Designing a nanobody against a Vibrio oxidoreductase

The target is a Gfo/Idh/MocA family oxidoreductase from Vibrio, possibly just one domain of it.

Target sequence: MIKWGVIGPGRIAHNFARGISVTKDAVIHAVASRNKQRAQQFADEYRIATVYGDYQALTQDHDIDIIYIATPHAFHYEQA

Starting nanobody, numbered sequentially along its chain: EVQLVESGGGLVQAGGSLRLSCVASGIDIEGELLAWYRQPPGNERDWVATIVALITLYADSVKGRFTVSRDNAKNTLYLQMNSLEPEDTATYYCWDDDGDIWGQGTLVTVSS

Predicted complex (target, then binder):
């Protein structure tokens, strides 16, 4: 089970979350935004258990295997 | 109102260095998801570098030559560009995720 963290829950992140929701071996464990209400709304929509209002807190979550960084040119960061 | 203003661009010889600055107002850059992009003449805007928390990421074409950083006290994002090549010629933009805000850009021209 691959556990994803999502940074920047905007339009591009919604496309990513929909893709993960139909995948058996992956889940979104956490989402972060400087706007915690925006992060909570994203989490409620995709049933994400953990919400951070601080990006550093998400990057320190050891239950996350890989971070999806939702920018205009989306990128991901693998945790060691 | 959030505003980003890039500066530091100019004409430089191949192999040279420049440091770009992106001064933010209306937002505290500490803890933000920030990035640098560039648009070569006649081409689409390309990603250059991203900084969020303690993570820095670079496009393969600039890795090892460019360094993104921020100075929270000055509310400024930097891009240190070393070993510049003619293909680095572009207008450079900074970007902030939360407001989806772009700066106006600063032109970098690298001559051979």
């Amino acid at each position: 089970m691959i556990k994803w963290g999502v940074i920047g829950p905007g339009r591009i992140a919604h496309n990513f979350a929909r893709g993960i929701s139909v995948t058996k071996d992956a889940v979104i464990h956490a989402v972060a935004s400087r706007n915690k209400q925006r992060a909570q709304q994203f989490a409620d929509e995709y049933r994400i258990a953990t919400v951070y209002g601080d990006y550093q807190a998400l990057t320190q979550d050891h239950d996350i295997d890989i971070i999806y960084i939702a920018t205009p040119h989306a990128f991901h960061y693998e945790q060691a | 109102e959030v505003q980003l203003v890039e500066s530091g661009g100019g004409l430089v010889q191949a192999g040279g260095s420049l440091r770009l600055s992106c001064v933010a107002s209306g937002i505290d850059i500490e803890g933000e998801l920030l990035a640098w992009y560039r648009q070569p003449p006649g081409n689409e805007r390309d990603w250059v570098a991203t900084i969020v928390a303690l993570i820095t990421l670079y496009a393969d074409s600039v890795k090892g030559r460019f360094t993104v950083s921020r100075d929270n006290a000055k509310n400024t994002l930097y891009l240190q560009m070393n070993s510049l090549e003619p293909e680095d010629t572009a207008t450079y933009y900074c970007w902030d995720d939360d407001g989806d805000i772009w700066g106006q850009g600063t032109l970098v021209t690298v001559s051979s």

All structures and binding effects here are computed, and none has been measured.

What would you expect A53M/L57T to do to the binder's grip? The prediction is that it weakens. In CDR2, A53 rests against target Q56, while L57 only grazes target I69 and F75. The candidate has no reliable docked position, so neither substitution can be singled out, and the starting design remains the parent sequence.

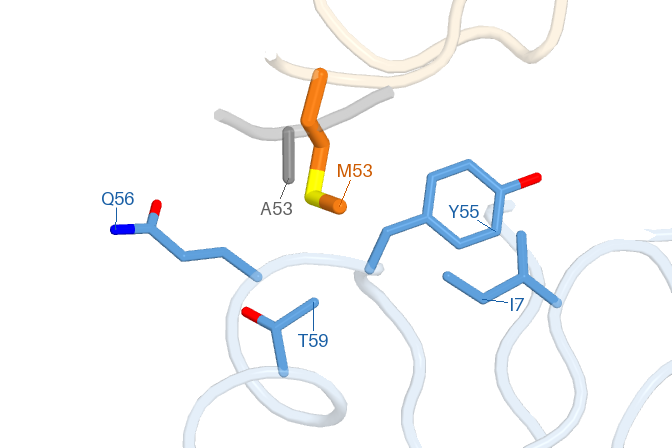
A53M near target Y55 and Q56, with the old side chain gray, the new one orange and target residues blue. In every panel, a dashed line is a polar contact in that particular model; the text goes by what most predictions agree on, which may be fewer bonds.

How would you rate V52I/L54P: helpful, harmful or neutral? It is predicted to hurt. Binder V52 sits against target I7 and Y55, and L54 brushes target Q56. No convincing complex emerges after the change. Isoleucine adds bulk and proline restricts the CDR2 backbone, so either could be responsible.

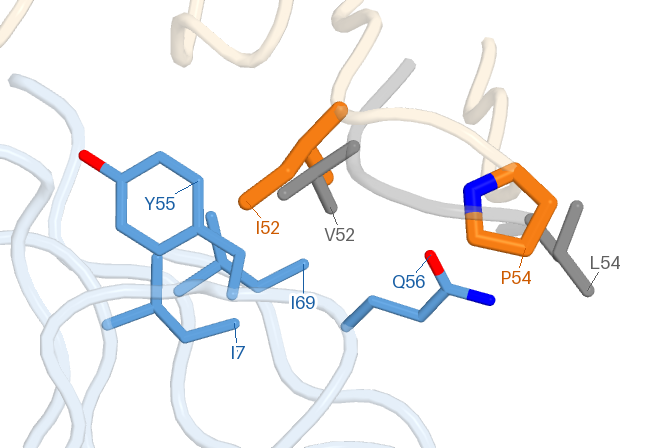
V52I/L54P with target I7, Y55, Q56 and I69.

What consequence does V52D have for binding? Modelled binding becomes weaker, and the binder's placement is uncertain. Valine offers a nonpolar surface to target I7 and Y55, whereas aspartate would bring a charge that is probably costly to bury there.

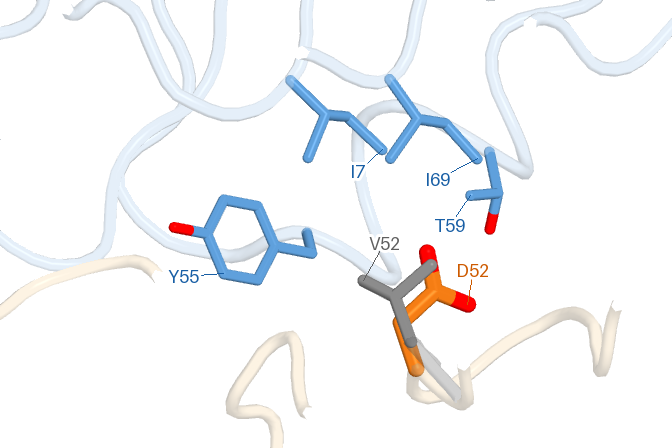
V52D laid onto the earlier design's pose, beside target I7, Y55, T59 and I69.

Is the G31L candidate predicted to bind more strongly? Yes, much more strongly. This CDR1 glycine hardly reaches target R34 and Y55, but leucine lies against R34, whose long side chain offers a useful packing surface. Binder D98 gains hydrogen bonds to target Y55 and the R34 backbone, and binder L33 reaches target I7. These gains apparently outweigh losing binder E30's backbone hydrogen bond and E32's packing, both with R34. G31L enters the parent sequence.

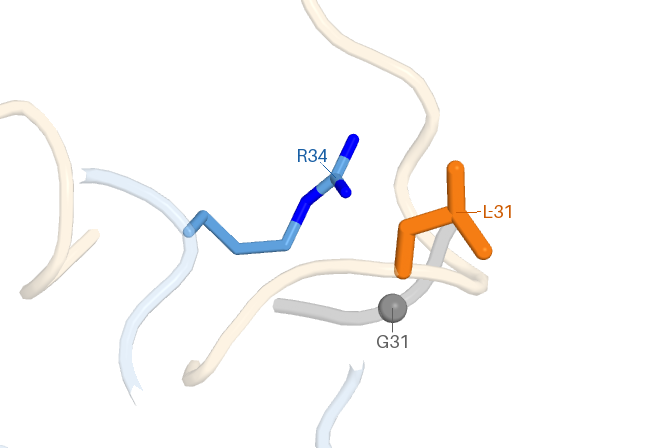
G31L beside target R34.

Gain, loss or no change from D98Y? A predicted loss. In CDR3, D98 nestles against target R34 and Y55 and hydrogen bonds to both. Tyrosine touches target R34 and N35 but makes neither bond. Although binder D97 picks up a hydrogen bond to Y55, several CDR2 contacts also disappear. The compact aspartate seems the better fit, and it stays.

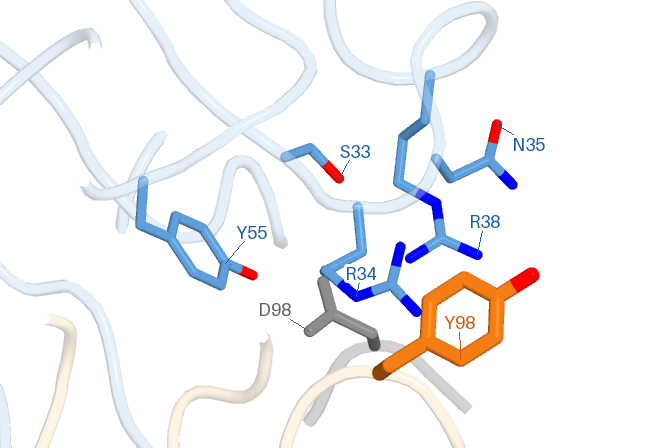
D98Y with target S33, R34, N35, R38 and Y55.

Suppose L33E were introduced: what would happen to binding? It is expected to weaken. Leucine at this CDR1 position contacts target I7 and Y55, while glutamate keeps only Y55. A carboxylate is probably a poor neighbour for this largely nonpolar patch.

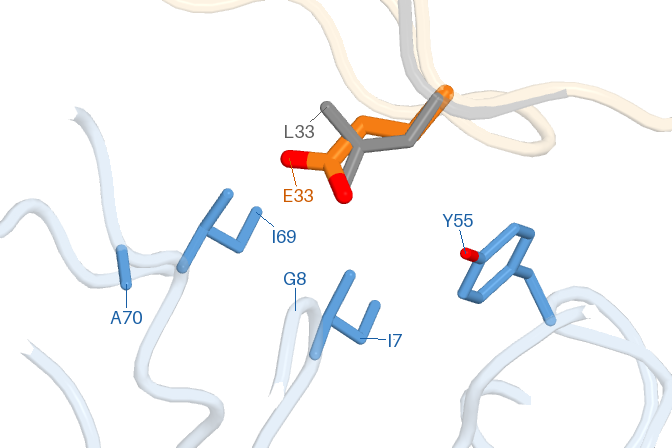
L33E among target I7, G8, Y55, I69 and A70.

What would you expect from I55T? Much weaker predicted binding. Binder I55, in CDR2, leans on target I69 and Y77, and with threonine there the model finds no dependable arrangement. Threonine keeps the branched shape but is smaller and more polar, suggesting that hydrophobic bulk matters here.

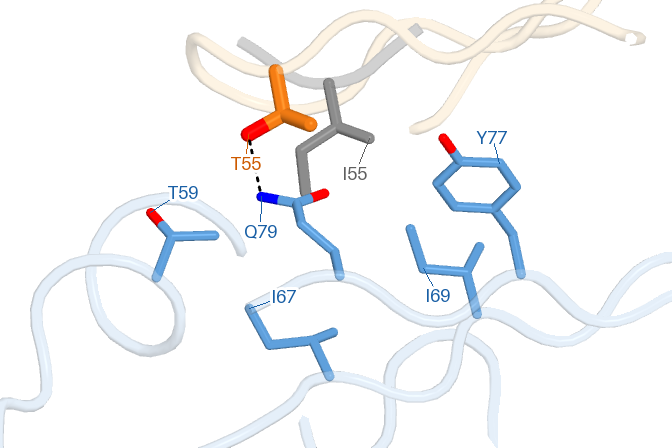
I55T near target T59, I67, I69, Y77 and Q79.

Does D97Y help, hurt or make no difference? It helps in the prediction. The CDR3 aspartate gives up a salt bridge with target R38, and tyrosine settles against target G8 and T71. Glycine has no side chain, which may let the ring lie close to the backbone. Elsewhere, binder L31 gains a backbone hydrogen bond to target R34, while other packing contacts come and go. The parent sequence now carries G31L/D97Y.

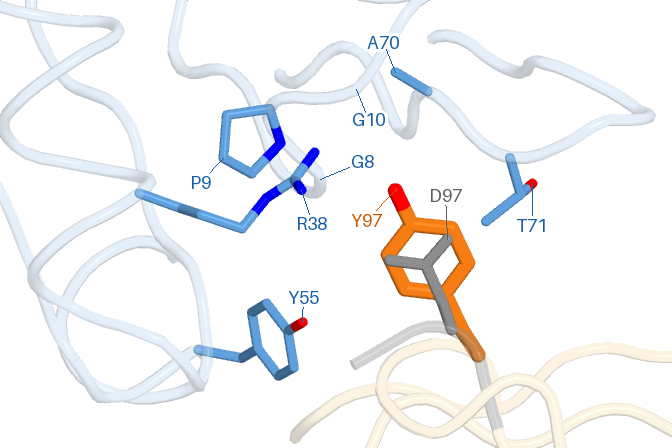
D97Y with target G8, P9, G10, R38, Y55, A70 and T71.

What does L31E/L33Y mean for binding? Computed binding becomes far weaker, with no trustworthy docking. In the parent sequence, L31 contacts target R34, and L33 contacts target Y55 and T71. Glutamate might look attractive beside arginine, but this candidate replaces both leucines at once, so their separate costs are unknown.

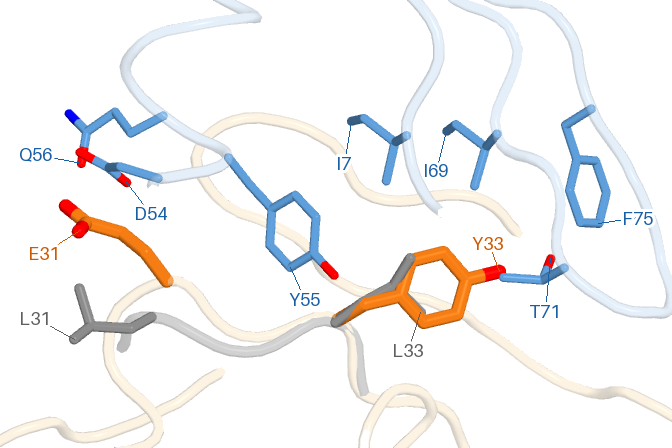
L31E/L33Y laid onto the earlier design's pose, near target I7, Y55, Q56 and T71.

Is E32Q predicted to bind more strongly? No, it appears comparable. In CDR1, E32 lies along target R34 and forms a salt bridge with it. Glutamine makes a hydrogen bond instead, which seems to serve about as well. The parent sequence keeps glutamate.

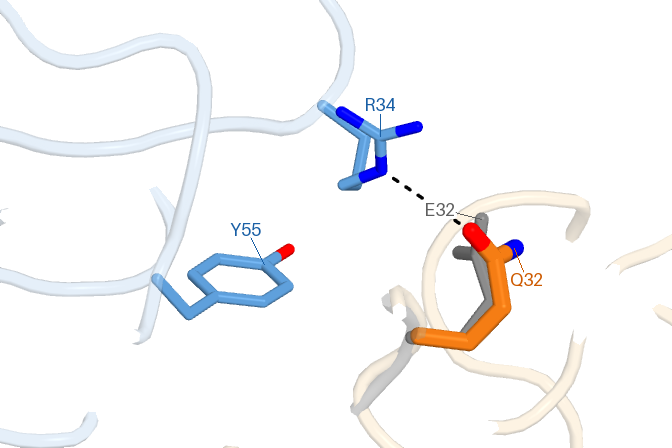
E32Q beside target R34 and Y55.

Is Y97Q/D98A a gain, a loss or no change? A large predicted loss. Glutamine only skims target G8 and Y55, where tyrosine sat against G8 and T71. Alanine scarcely reaches target R34 and R38, giving up aspartate's packing and its hydrogen bond to Y55. Both CDR3 positions loosen together, so the blame cannot be divided.

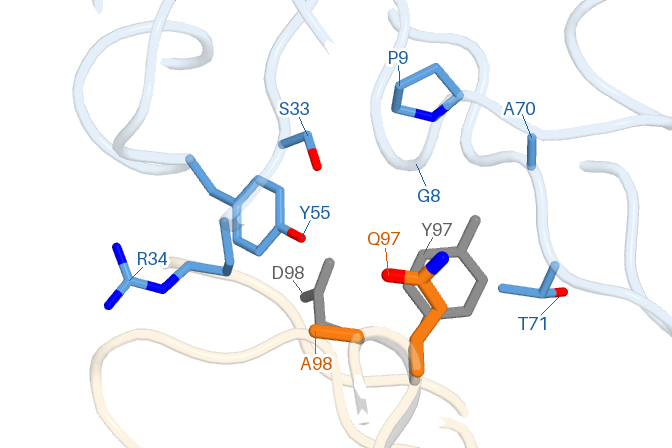
Y97Q/D98A with target G8, R34, Y55 and T71.

What would happen if E32Y/V52Y were introduced? Binding is expected to weaken greatly. E32 normally pairs with target R34, and V52 fits against target I7 and Y55. With two tyrosines, no clear binding mode is found. Crowding at binder position 52 is plausible, though the two substitutions are not separated here.

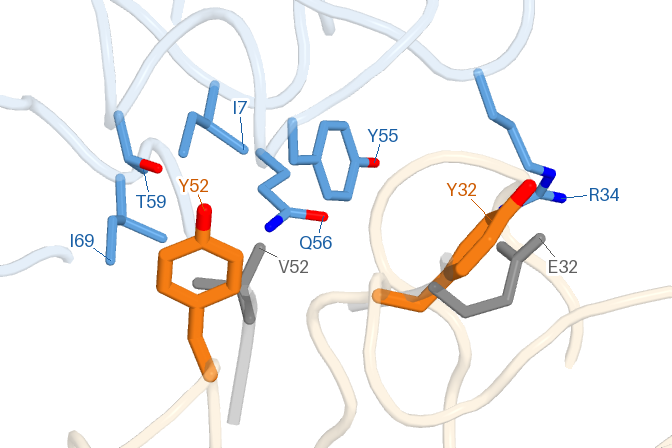
E32Y/V52Y near target I7, R34, Y55 and I69.

What do you expect Y97H to do? Probably weaken binding, according to the model. Histidine holds on to target G8 but loses T71. Binder L31 also loses its backbone hydrogen bond to target R34, and D98 its packing against target Y55, despite a few new contacts elsewhere. The smaller ring seems to cover this loop surface less well, so tyrosine stays.

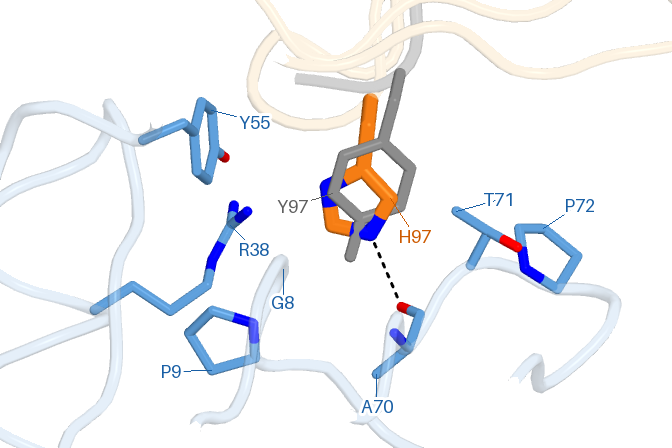
Y97H with target G8, P9, Y55, T71 and P72.

Would you rate L54Y/L57D as helpful, harmful or neutral? Helpful, as modelled. Binder L54 has no consistent partner, but tyrosine reaches target T59 and Y77 and hydrogen bonds to Q79 and the T59 backbone. D57 touches target F75 just as leucine did. Binder T50 and I55 also gain F75, while framework W47 loses it. Tyrosine's mix of packing and hydrogen bonding is an appealing explanation, but it is not tested alone. Both substitutions join the parent sequence.

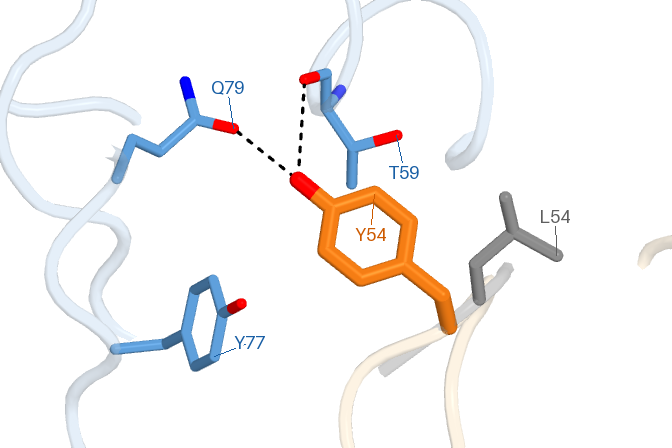
L54Y beside target T59, Y77 and Q79.

What consequence does E30L/D98M have? Predicted binding becomes weaker. In CDR1, E30 only brushes target Q56, and leucine finds no lasting contact. Methionine touches target R34 and N35 but loses the packing and hydrogen bond that D98 makes with target Y55. This echoes D98Y and points toward position 98, though E30L may contribute.

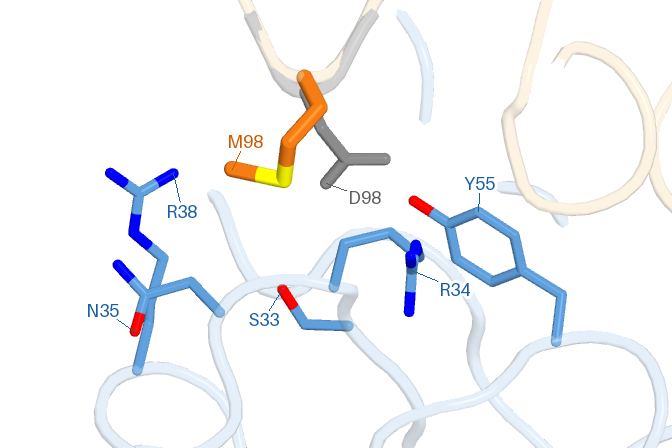
D98M with target S33, R34, N35, R38 and Y55.

Is L33Q/Y54D predicted to bind more strongly? No, far more weakly. Glutamine preserves leucine's contacts with target Y55 and T71, but aspartate at binder position 54 loses everything tyrosine had with target T59, Y77 and Q79. That is the most visible damage, although a more polar residue at position 33 could also cost something.

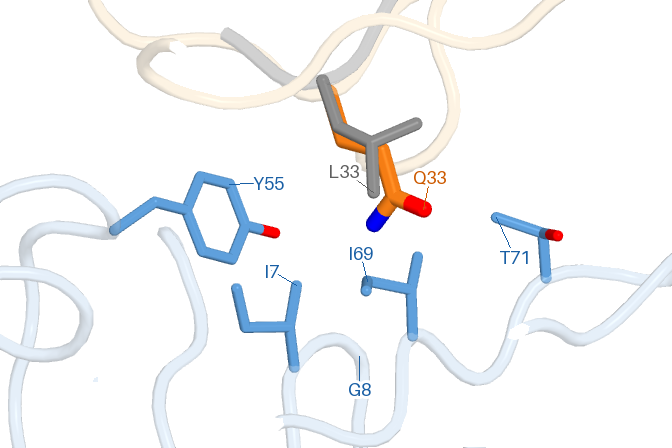
L33Q among target I7, G8, Y55, I69 and T71.

Gain, loss or no change from E32Q in the present parent sequence? Essentially no predicted change. Once again a salt bridge to target R34 becomes a hydrogen bond, suggesting that the charge itself is dispensable. E32 is retained.

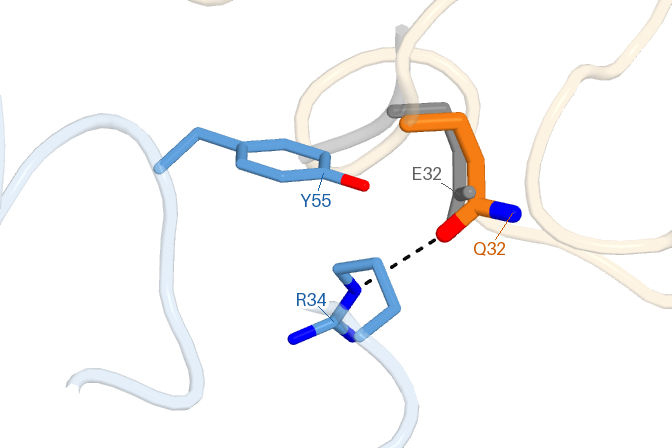
E32Q with target R34 and Y55.

The best design overall carries G31L/L54Y/L57D/D97Y. It is predicted to bind far better than the starting nanobody, and its interface is modelled with confidence.

Final sequence: EVQLVESGGGLVQAGGSLRLSCVASGIDIELELLAWYRQPPGNERDWVATIVAYITDYADSVKGRFTVSRDNAKNTLYLQMNSLEPEDTATYYCWDYDGDIWGQGTLVTVSS

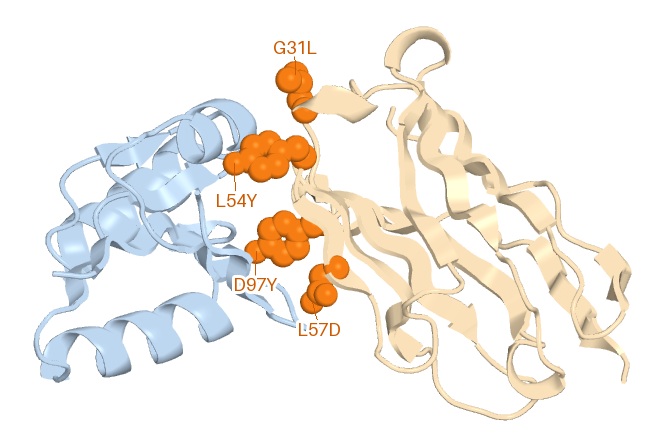
The final complex, with the target pale blue, the binder pale orange and side chains that differ from the start as orange spheres.

For this target, the predictions favor a hydrophobic centre: binder L33 and V52 against target Y55, with V52 also reaching I7, and binder I55 against target I67, F75 and Y77. Around target R34, they favor leucine at binder position 31, glutamate or glutamine at 32, and aspartate at 98, which also hydrogen bonds to target Y55. Tyrosine suits binder position 97, covering target G8 and T71. It also appears to suit position 54, reaching target T59, Y77 and Q79, though that support comes from paired substitutions. Binder W95 contacts target P72, and framework Y37 and W47 contact target H73, but these positions are untested.

The predictions argue against negative charge at binder positions 33 and 52, a smaller polar residue at 55, a smaller ring at 97, and bulky replacements that give up the hydrogen bonding at 98. Salt bridges appear less essential than close packing: the one to target R34 can become a hydrogen bond, and the one to R38 is profitably traded for a well-placed tyrosine.